The target is the DUF4489 domain-containing protein from Polycladospora coralii.

Target sequence: MKPIYKNTILSQQICGTTYEPLSQENLQKKDAPIRLAQVEIDTAGLSRIKTKIVYSNFISLSLGKDALIDLTFRLTKRKKTADNKSEMNTRLEHWNLISEASTIVIDDTITPFQLRFFDQSRVSNEKKIIYMIDLNRIITRNASYKIVNQSMTALITNEPQ

Starting binder sequence: NNENILGLQILIFIPLPLPSDDPDEPDISVVRADVFARLRVERKDGTIADEDRSVEFEIRVPADASSEEVRAAVKARARELLQ

Predicted structure:
């Protein structure tokens, strides 16, 4: 067993889970957000943590004449107690990717995206904190998309008391 | 010549609104946008060319603005700046 020295800054990087890319056709039938990625943080033995979330992807777009696509993404935080009897969900940030074409067909494009988010959490009864990226809403007209090469990581720093 | 915008790609970041310190003032959301556009423009010699331009900006909207209102405001501002 290795004791953790109390005044030592602990930092760790956690790789999240990403989910298969979705086509727009699958989303026509969904009532709820589609989970794109999440990262789970074990908070046992921690009290105050700073978290840097990095999420990235590439979005392939195909636009026809008079095309419109509008994608809404959301970052959410969930905290769970050790007994799993209560949880708290907090919306942290959302963003839209909008693409339009007016009179001509625009060739397929690939757009890189990166989100960096800094958060602080006070941990008391919680066993885990989960950060989630969801595709919350999709609007398309004469357009299609594919989300590929997703990555999500968390860098956690435990603050001294 | 805003009518000659062939295509727009807009990335809009909408943070949680900050509460106002003054209870008589509405909460404000500061929205950031990155816009990429392809335009068809007439050059000085009368020829027509396609140009790519980008703009980045922030706008202030009421915290209770709908998503549609935010997107419309961002597009309107982008069209102004692309000229």
């Amino acid at each position: 067993m290795k004791p953790i020295y109390k005044n030592t800054i602990l930092s760790q990087q956690i790789c999240g889970t990403t989910y298969e890319p979705l086509s727009q056709e699958n989303l026509q039938k969904k009532d709820a957000p589609i989970r794109l990625a999440q990262v789970e943080i074990d908070t046992a033995g921690l009290s105050r943590i700073k978290t840097k979330i990095v999420y990235s992807n590439f979005i392939s777009l195909s636009l026809g004449k008079d095309a419109l696509i509008d994608l809404t993404f959301r970052l959410t935080k969930r905290k769970k107690t050790a007994d799993n009897k209560s949880e708290m969900n907090t919306r942290l940030e959302h963003w839209n990717l909008i693409s339009e074409a007016s009179t001509i067909v625009i060739d397929d494009t690939i757009t890189p995206f990166q989100l960096r988010f800094f958060d602080q959490s006070r941990v008391s009864n919680e066993k885990k904190i989960i950060y989630m990226i969801d595709l919350n809403r999709i609007i398309t007209r004469n357009a299609s998309y594919k989300i590929v090469n997703q990555s999500m990581t968390a860098l956690i720093t435990n603050e001294p008391q | 010549n805003n009518e000659n915008i062939l295509g727009l790609q807009i990335l809009i970041f909408i943070p949680l609104p900050l509460p106002s310190d003054d209870p008589d003032e509405p909460d404000i959301s500061v929205v950031r946008a990155d816009v990429f556009a392809r335009l068809r423009v007439e050059r000085k010699d009368g020829t027509i060319a396609d140009e790519d331009r980008s703009v980045e900006f922030e706008i202030r909207v009421p915290a209770d603005a709908s998503s549609e209102e935010v997107r419309a405001a961002v597009k309107a501002r982008a069209r102004e700046l692309l000229q």

All structures here are modeled, and every effect on binding is a prediction, not a measurement.

Problem: Does I14V, in the binder's first strand, leave affinity intact?

Solution: Predicted affinity actually increases. Valine keeps isoleucine's backbone hydrogen bond and packing with target H94, and binder P15 now meets target E93. The smaller side chain may let this end of the strand settle. This mutant becomes the best design so far.

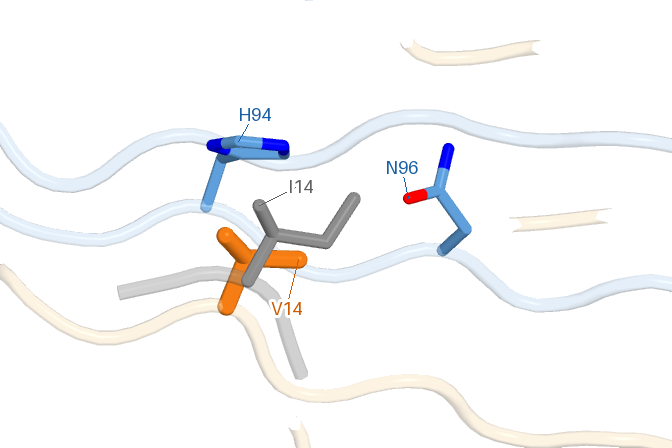
I14V beside target H94 and N96, with the old side chain gray, the new one orange and target residues blue. These views use one predicted model apiece and draw its polar contacts as dashes; some don't hold up in repeat predictions, and the text doesn't count them.

Problem: Tell me if L8K+L11S+V14I compromises binding.

Solution: Yes, predicted binding is severely compromised. The strand slips along the target: position 8 pairs with target S102 instead of E100, and position 14 with N96 instead of H94. Position 11 trades hydrophobic contact with target L97 and F113 for a hydrogen bond to S99. No single substitution can be blamed, and none is kept.

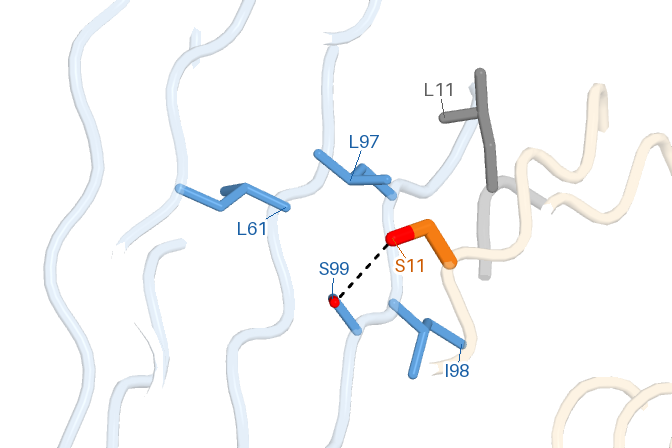
L11S near target L61, L97, I98 and S99, with the old binder overlaid on the new pose.

Problem: Would you expect L16K+R71K+K75Q to loosen the binder's hold?

Solution: Yes, the modeled hold loosens greatly. Loop residue 16 leaves target L92 for a salt bridge with E93. On the binder's helix, K71 still pairs with target D70 but loses I98, while neutral Q75 touches I98 and forfeits the salt bridge to E100. The gains apparently cannot cover the losses, so the mutant is dropped.

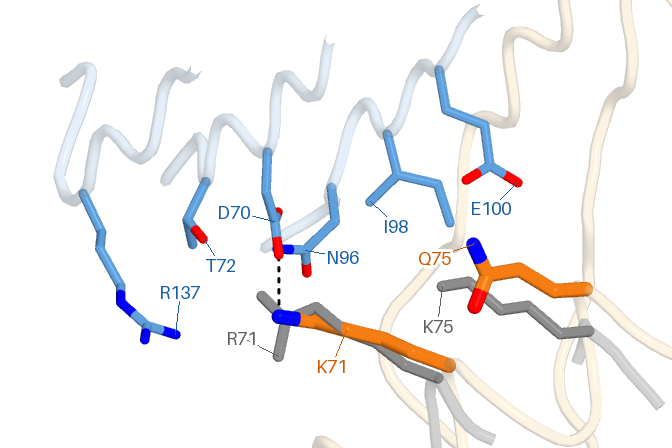
R71K and K75Q with target D70, I98, E100 and R137.

Problem: Does L11F+R71E+K75E preserve affinity?

Solution: No, predicted affinity drops. F11 adds contact with target T111, but the helix glutamates face like charges at target D70 and E100, where there were salt bridges. Repulsion plausibly outweighs the new bridges from E71 to target R137 and from binder R79 to target E100. These substitutions are set aside.

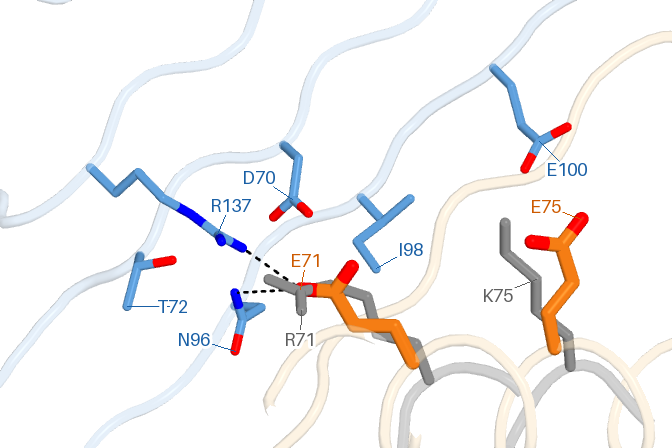
R71E and K75E with target D70, N96, E100 and R137.

Problem: Tell me if L16I compromises binding.

Solution: Yes, the model shows a large loss, and leucine stays. Leucine rests against target L92, whereas isoleucine finds no stable partner, and binder P15 also leaves target E93. Since the two are equal in size, shape probably matters here.

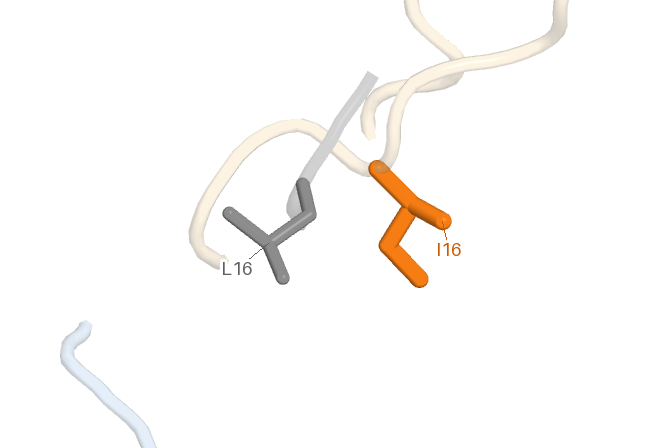
L16I, with the old binder overlaid on the new pose and no target residue near enough to draw.

Problem: Would you expect P15A to loosen the hold?

Solution: Yes, it is predicted to loosen sharply. Alanine loses proline's contact with target E93, the pose moves, and binder V14 and L16 lose their backbone bond to target H94 and contact with L92, respectively. Proline's rigid ring may orient the loop as it leaves the strand, and it is retained.

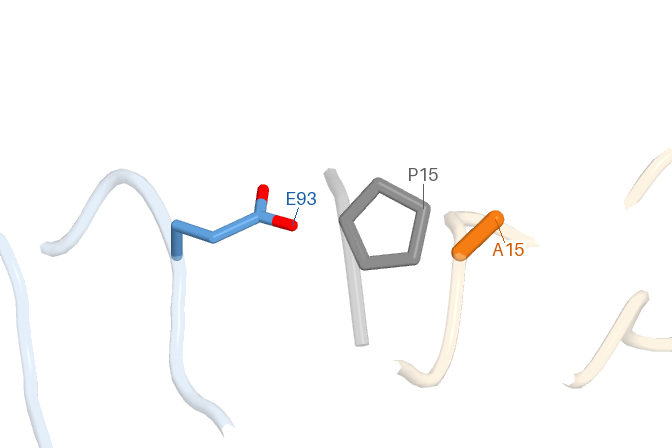
P15A beside target E93.

Problem: Does L6I+G7P+L8Q leave affinity intact?

Solution: No, computed affinity plunges. The pose shifts, and positions 6 and 8 lose their backbone bonds to target S102 and E100. Proline lacks an amide hydrogen and fits strands poorly, so G7P is a suspect, though it is not tested alone. The mutant is discarded.

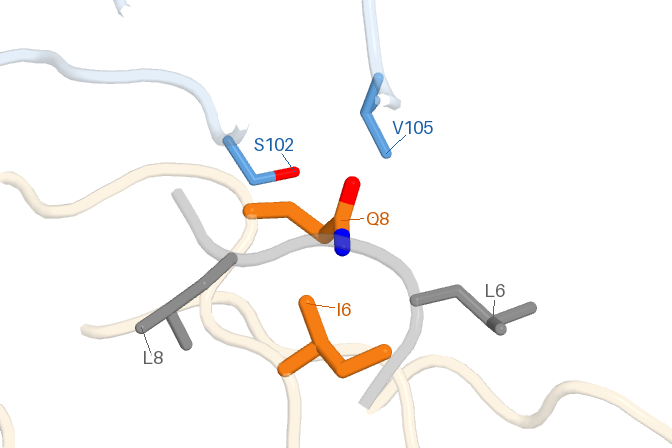
L6I and L8Q near target S102 and V105, with the old binder overlaid on the new pose.

Problem: Tell me if I10V compromises binding.

Solution: No, predicted binding is about the same. Both residues suit a strand and pair with target I98 through the backbone, so the extra methyl group seems dispensable. With nothing gained, I10 stays.

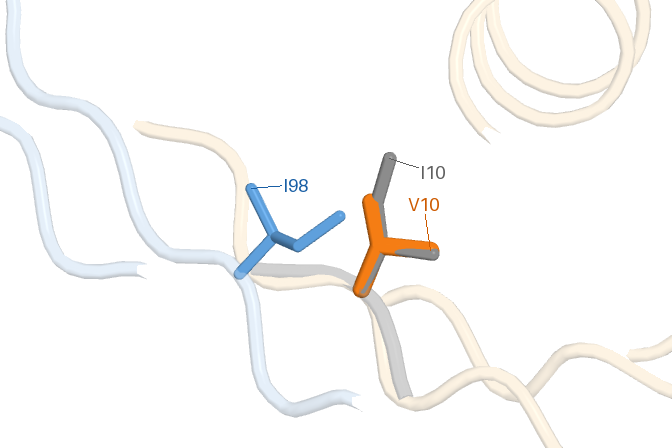
I10V beside target I98.

Problem: Would you expect F13N to loosen the hold?

Solution: No, the modeled hold is essentially unchanged. This strand position exchanges contact with target F113 for a hydrogen bond to E93 and contact with W95, while binder L6 leaves target I104. The trade appears even and is not adopted.

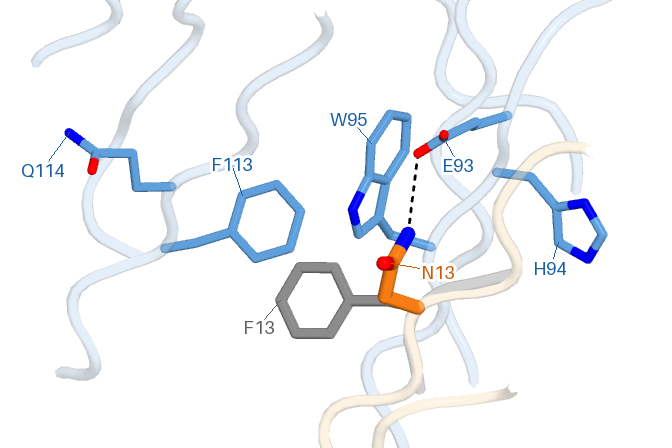
F13N among target E93, W95 and F113.

Problem: Does Q9G preserve affinity?

Solution: No, predicted affinity falls steeply, so glutamine remains. It lies against target L97 and S99 and hydrogen-bonds to T111, whereas glycine only grazes S99 and E100. Backbone pairing with target S102 and H94 also fails, suggesting that a missing side chain and added flexibility unsettle the whole strand.

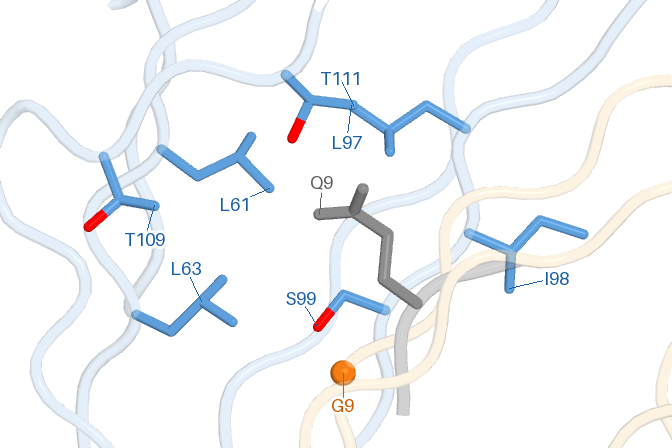
Q9G near target L97, S99 and T111.

Problem: Tell me if L8H compromises binding.

Solution: Yes, heavily in the model, and it is not kept. Histidine retains the backbone pairing with target E100, adds side-chain contact there and gains a backbone bond to S99. Binder Q9 swings from target L97 toward L61 and T109, and binder P15 leaves target E93. These contacts do not clearly explain so large a loss.

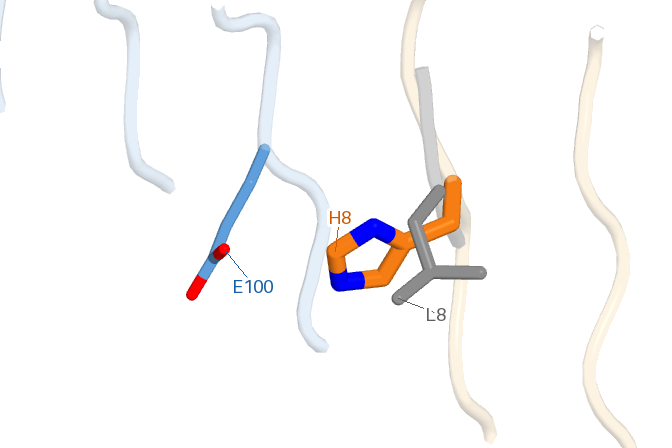
L8H beside target E100.

Problem: Would you expect L6F to loosen the hold?

Solution: No, the predicted hold is much the same. Phenylalanine keeps the backbone pairing with target S102, though another hydrogen bond to it goes, and reaches I106 as well as I104. This end of the strand seems to accept either hydrophobic residue, and L6 stays.

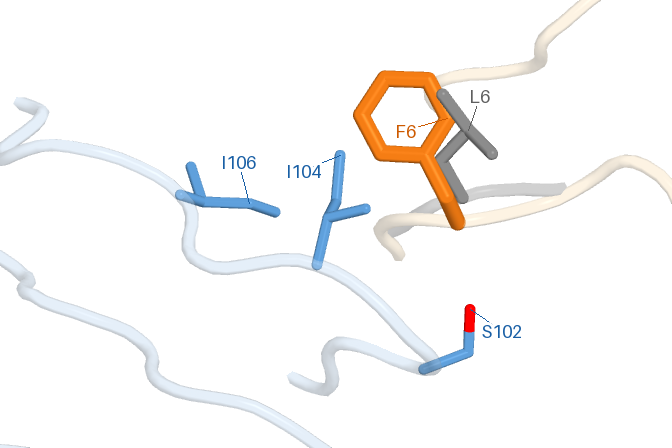
L6F with target S102, I104 and I106.

Problem: Does F13H leave affinity intact?

Solution: Computed affinity in fact rises. Histidine gives up target F113, hydrogen-bonds to E93 and lies against W95. Asparagine did likewise without benefit, so the difference may lie in the ring's fit or in a new backbone bond from binder L16 to target E93. Although binder L11 and P15 lose contact with target L97 and E93, this becomes the best design so far.

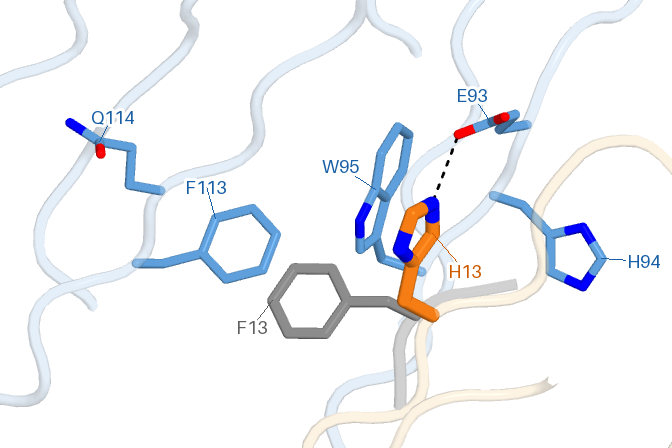
F13H among target E93, W95 and F113.

Problem: Tell me if I10V+L16F+R71Q compromises binding.

Solution: Yes, predicted binding suffers badly, and the mutant is dropped. F16 loses target L92 and E93, while Q71 keeps contact with target I98 but cannot form the salt bridge to D70. I10V alone made little difference earlier, which points toward the other substitutions.

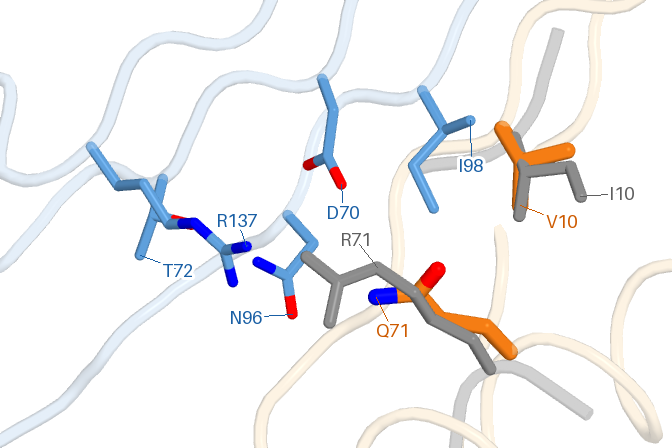
R71Q and I10V with target D70, I98 and R137.

Problem: Would you expect H13L to loosen the hold?

Solution: Yes, it loosens in the model. Leucine still touches target W95, but its side chain cannot hydrogen-bond to E93, and binder L16 loses its bond to that residue too. This suggests that histidine's polarity contributes, and H13 is retained.

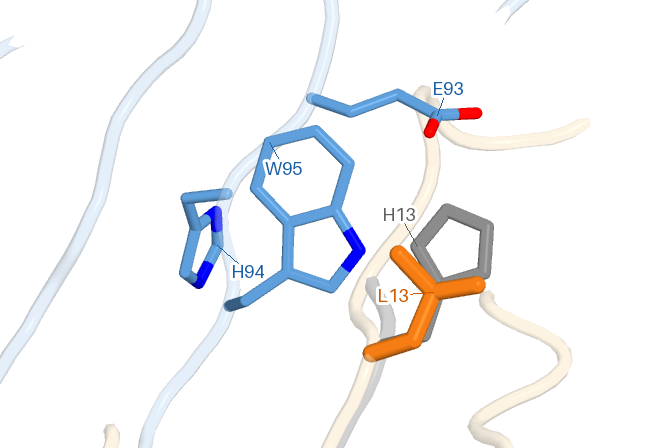
H13L near target E93, H94 and W95.

Problem: Does L8S+Q9L+S67D preserve affinity?

Solution: Predicted affinity actually improves. S8 keeps the pairing with target E100 and adds a backbone bond to S99. L9 replaces glutamine's hydrogen bond to target T111 with packing and still covers L97, which binder L11 also regains. Helix residue D67, previously out of contact, only brushes target H94 and R137. Better hydrophobic burial may help, but credit cannot be divided. All three substitutions enter the best design so far.

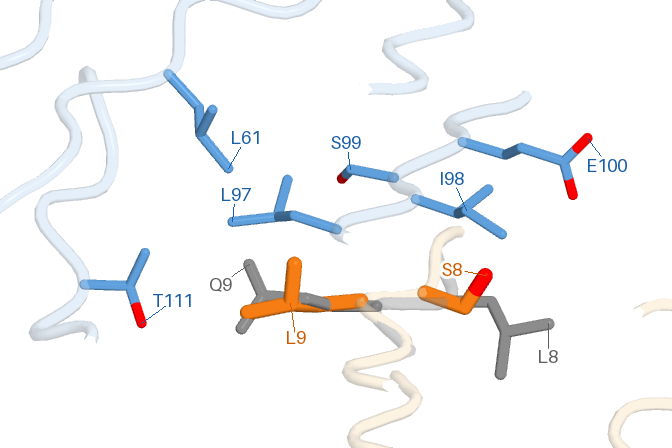
Q9L and L8S with target L97, S99, E100 and T111.

Problem: Tell me if L16F compromises binding.

Solution: Yes, the predicted loss is large, and leucine stays. Leucine nestles among target L92, E93 and F117, with a backbone bond to E93, whereas phenylalanine keeps only L92. The helix contacts also rearrange: binder R71 loses target D70, and binder K75 switches from target E100 to D70. The ring probably fits this site poorly.

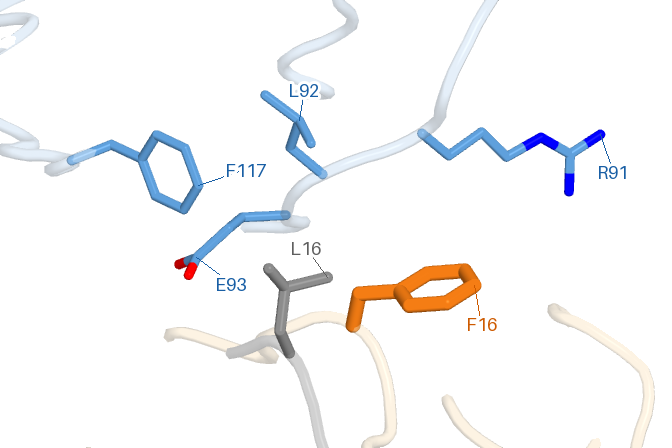
L16F among target L92, E93 and F117.

The best design overall carries L8S+Q9L+F13H+I14V+S67D and is predicted to bind far better than the starting one.

Final binder sequence: NNENILGSLILIHVPLPLPSDDPDEPDISVVRADVFARLRVERKDGTIADEDRSVEFEIRVPADASDEEVRAAVKARARELLQ

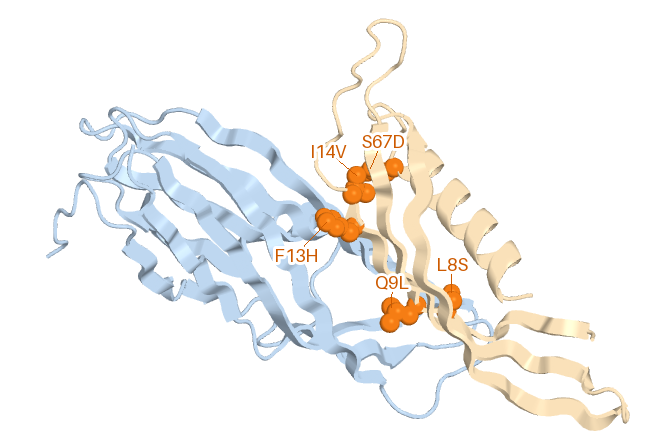
The final complex, with the target pale blue, the binder pale orange and side chains that differ from the start as orange spheres.

For this target, the predictions favor a strand whose positions 6, 8, 10, 12 and 14 pair through the backbone with target S102, E100, I98, N96 and H94. Position 6 accepts leucine or phenylalanine, position 10 accepts isoleucine or valine, and position 14 prefers valine to isoleucine. Hydrophobic side chains at 9 and 11 cover target L97, with serine alongside at 8. Histidine does best at 13, between target E93 and W95, followed by proline at 15 and leucine at 16 against target L92 and F117.

On the helix, the models favor positive R71 and K75 opposite target D70 and E100, although these positions change only in combined mutants. They disfavor glycine at 9, histidine at 8, alanine at 15, isoleucine or phenylalanine at 16, and combinations that disturb the strand pairing or put acidic residues opposite the target's own.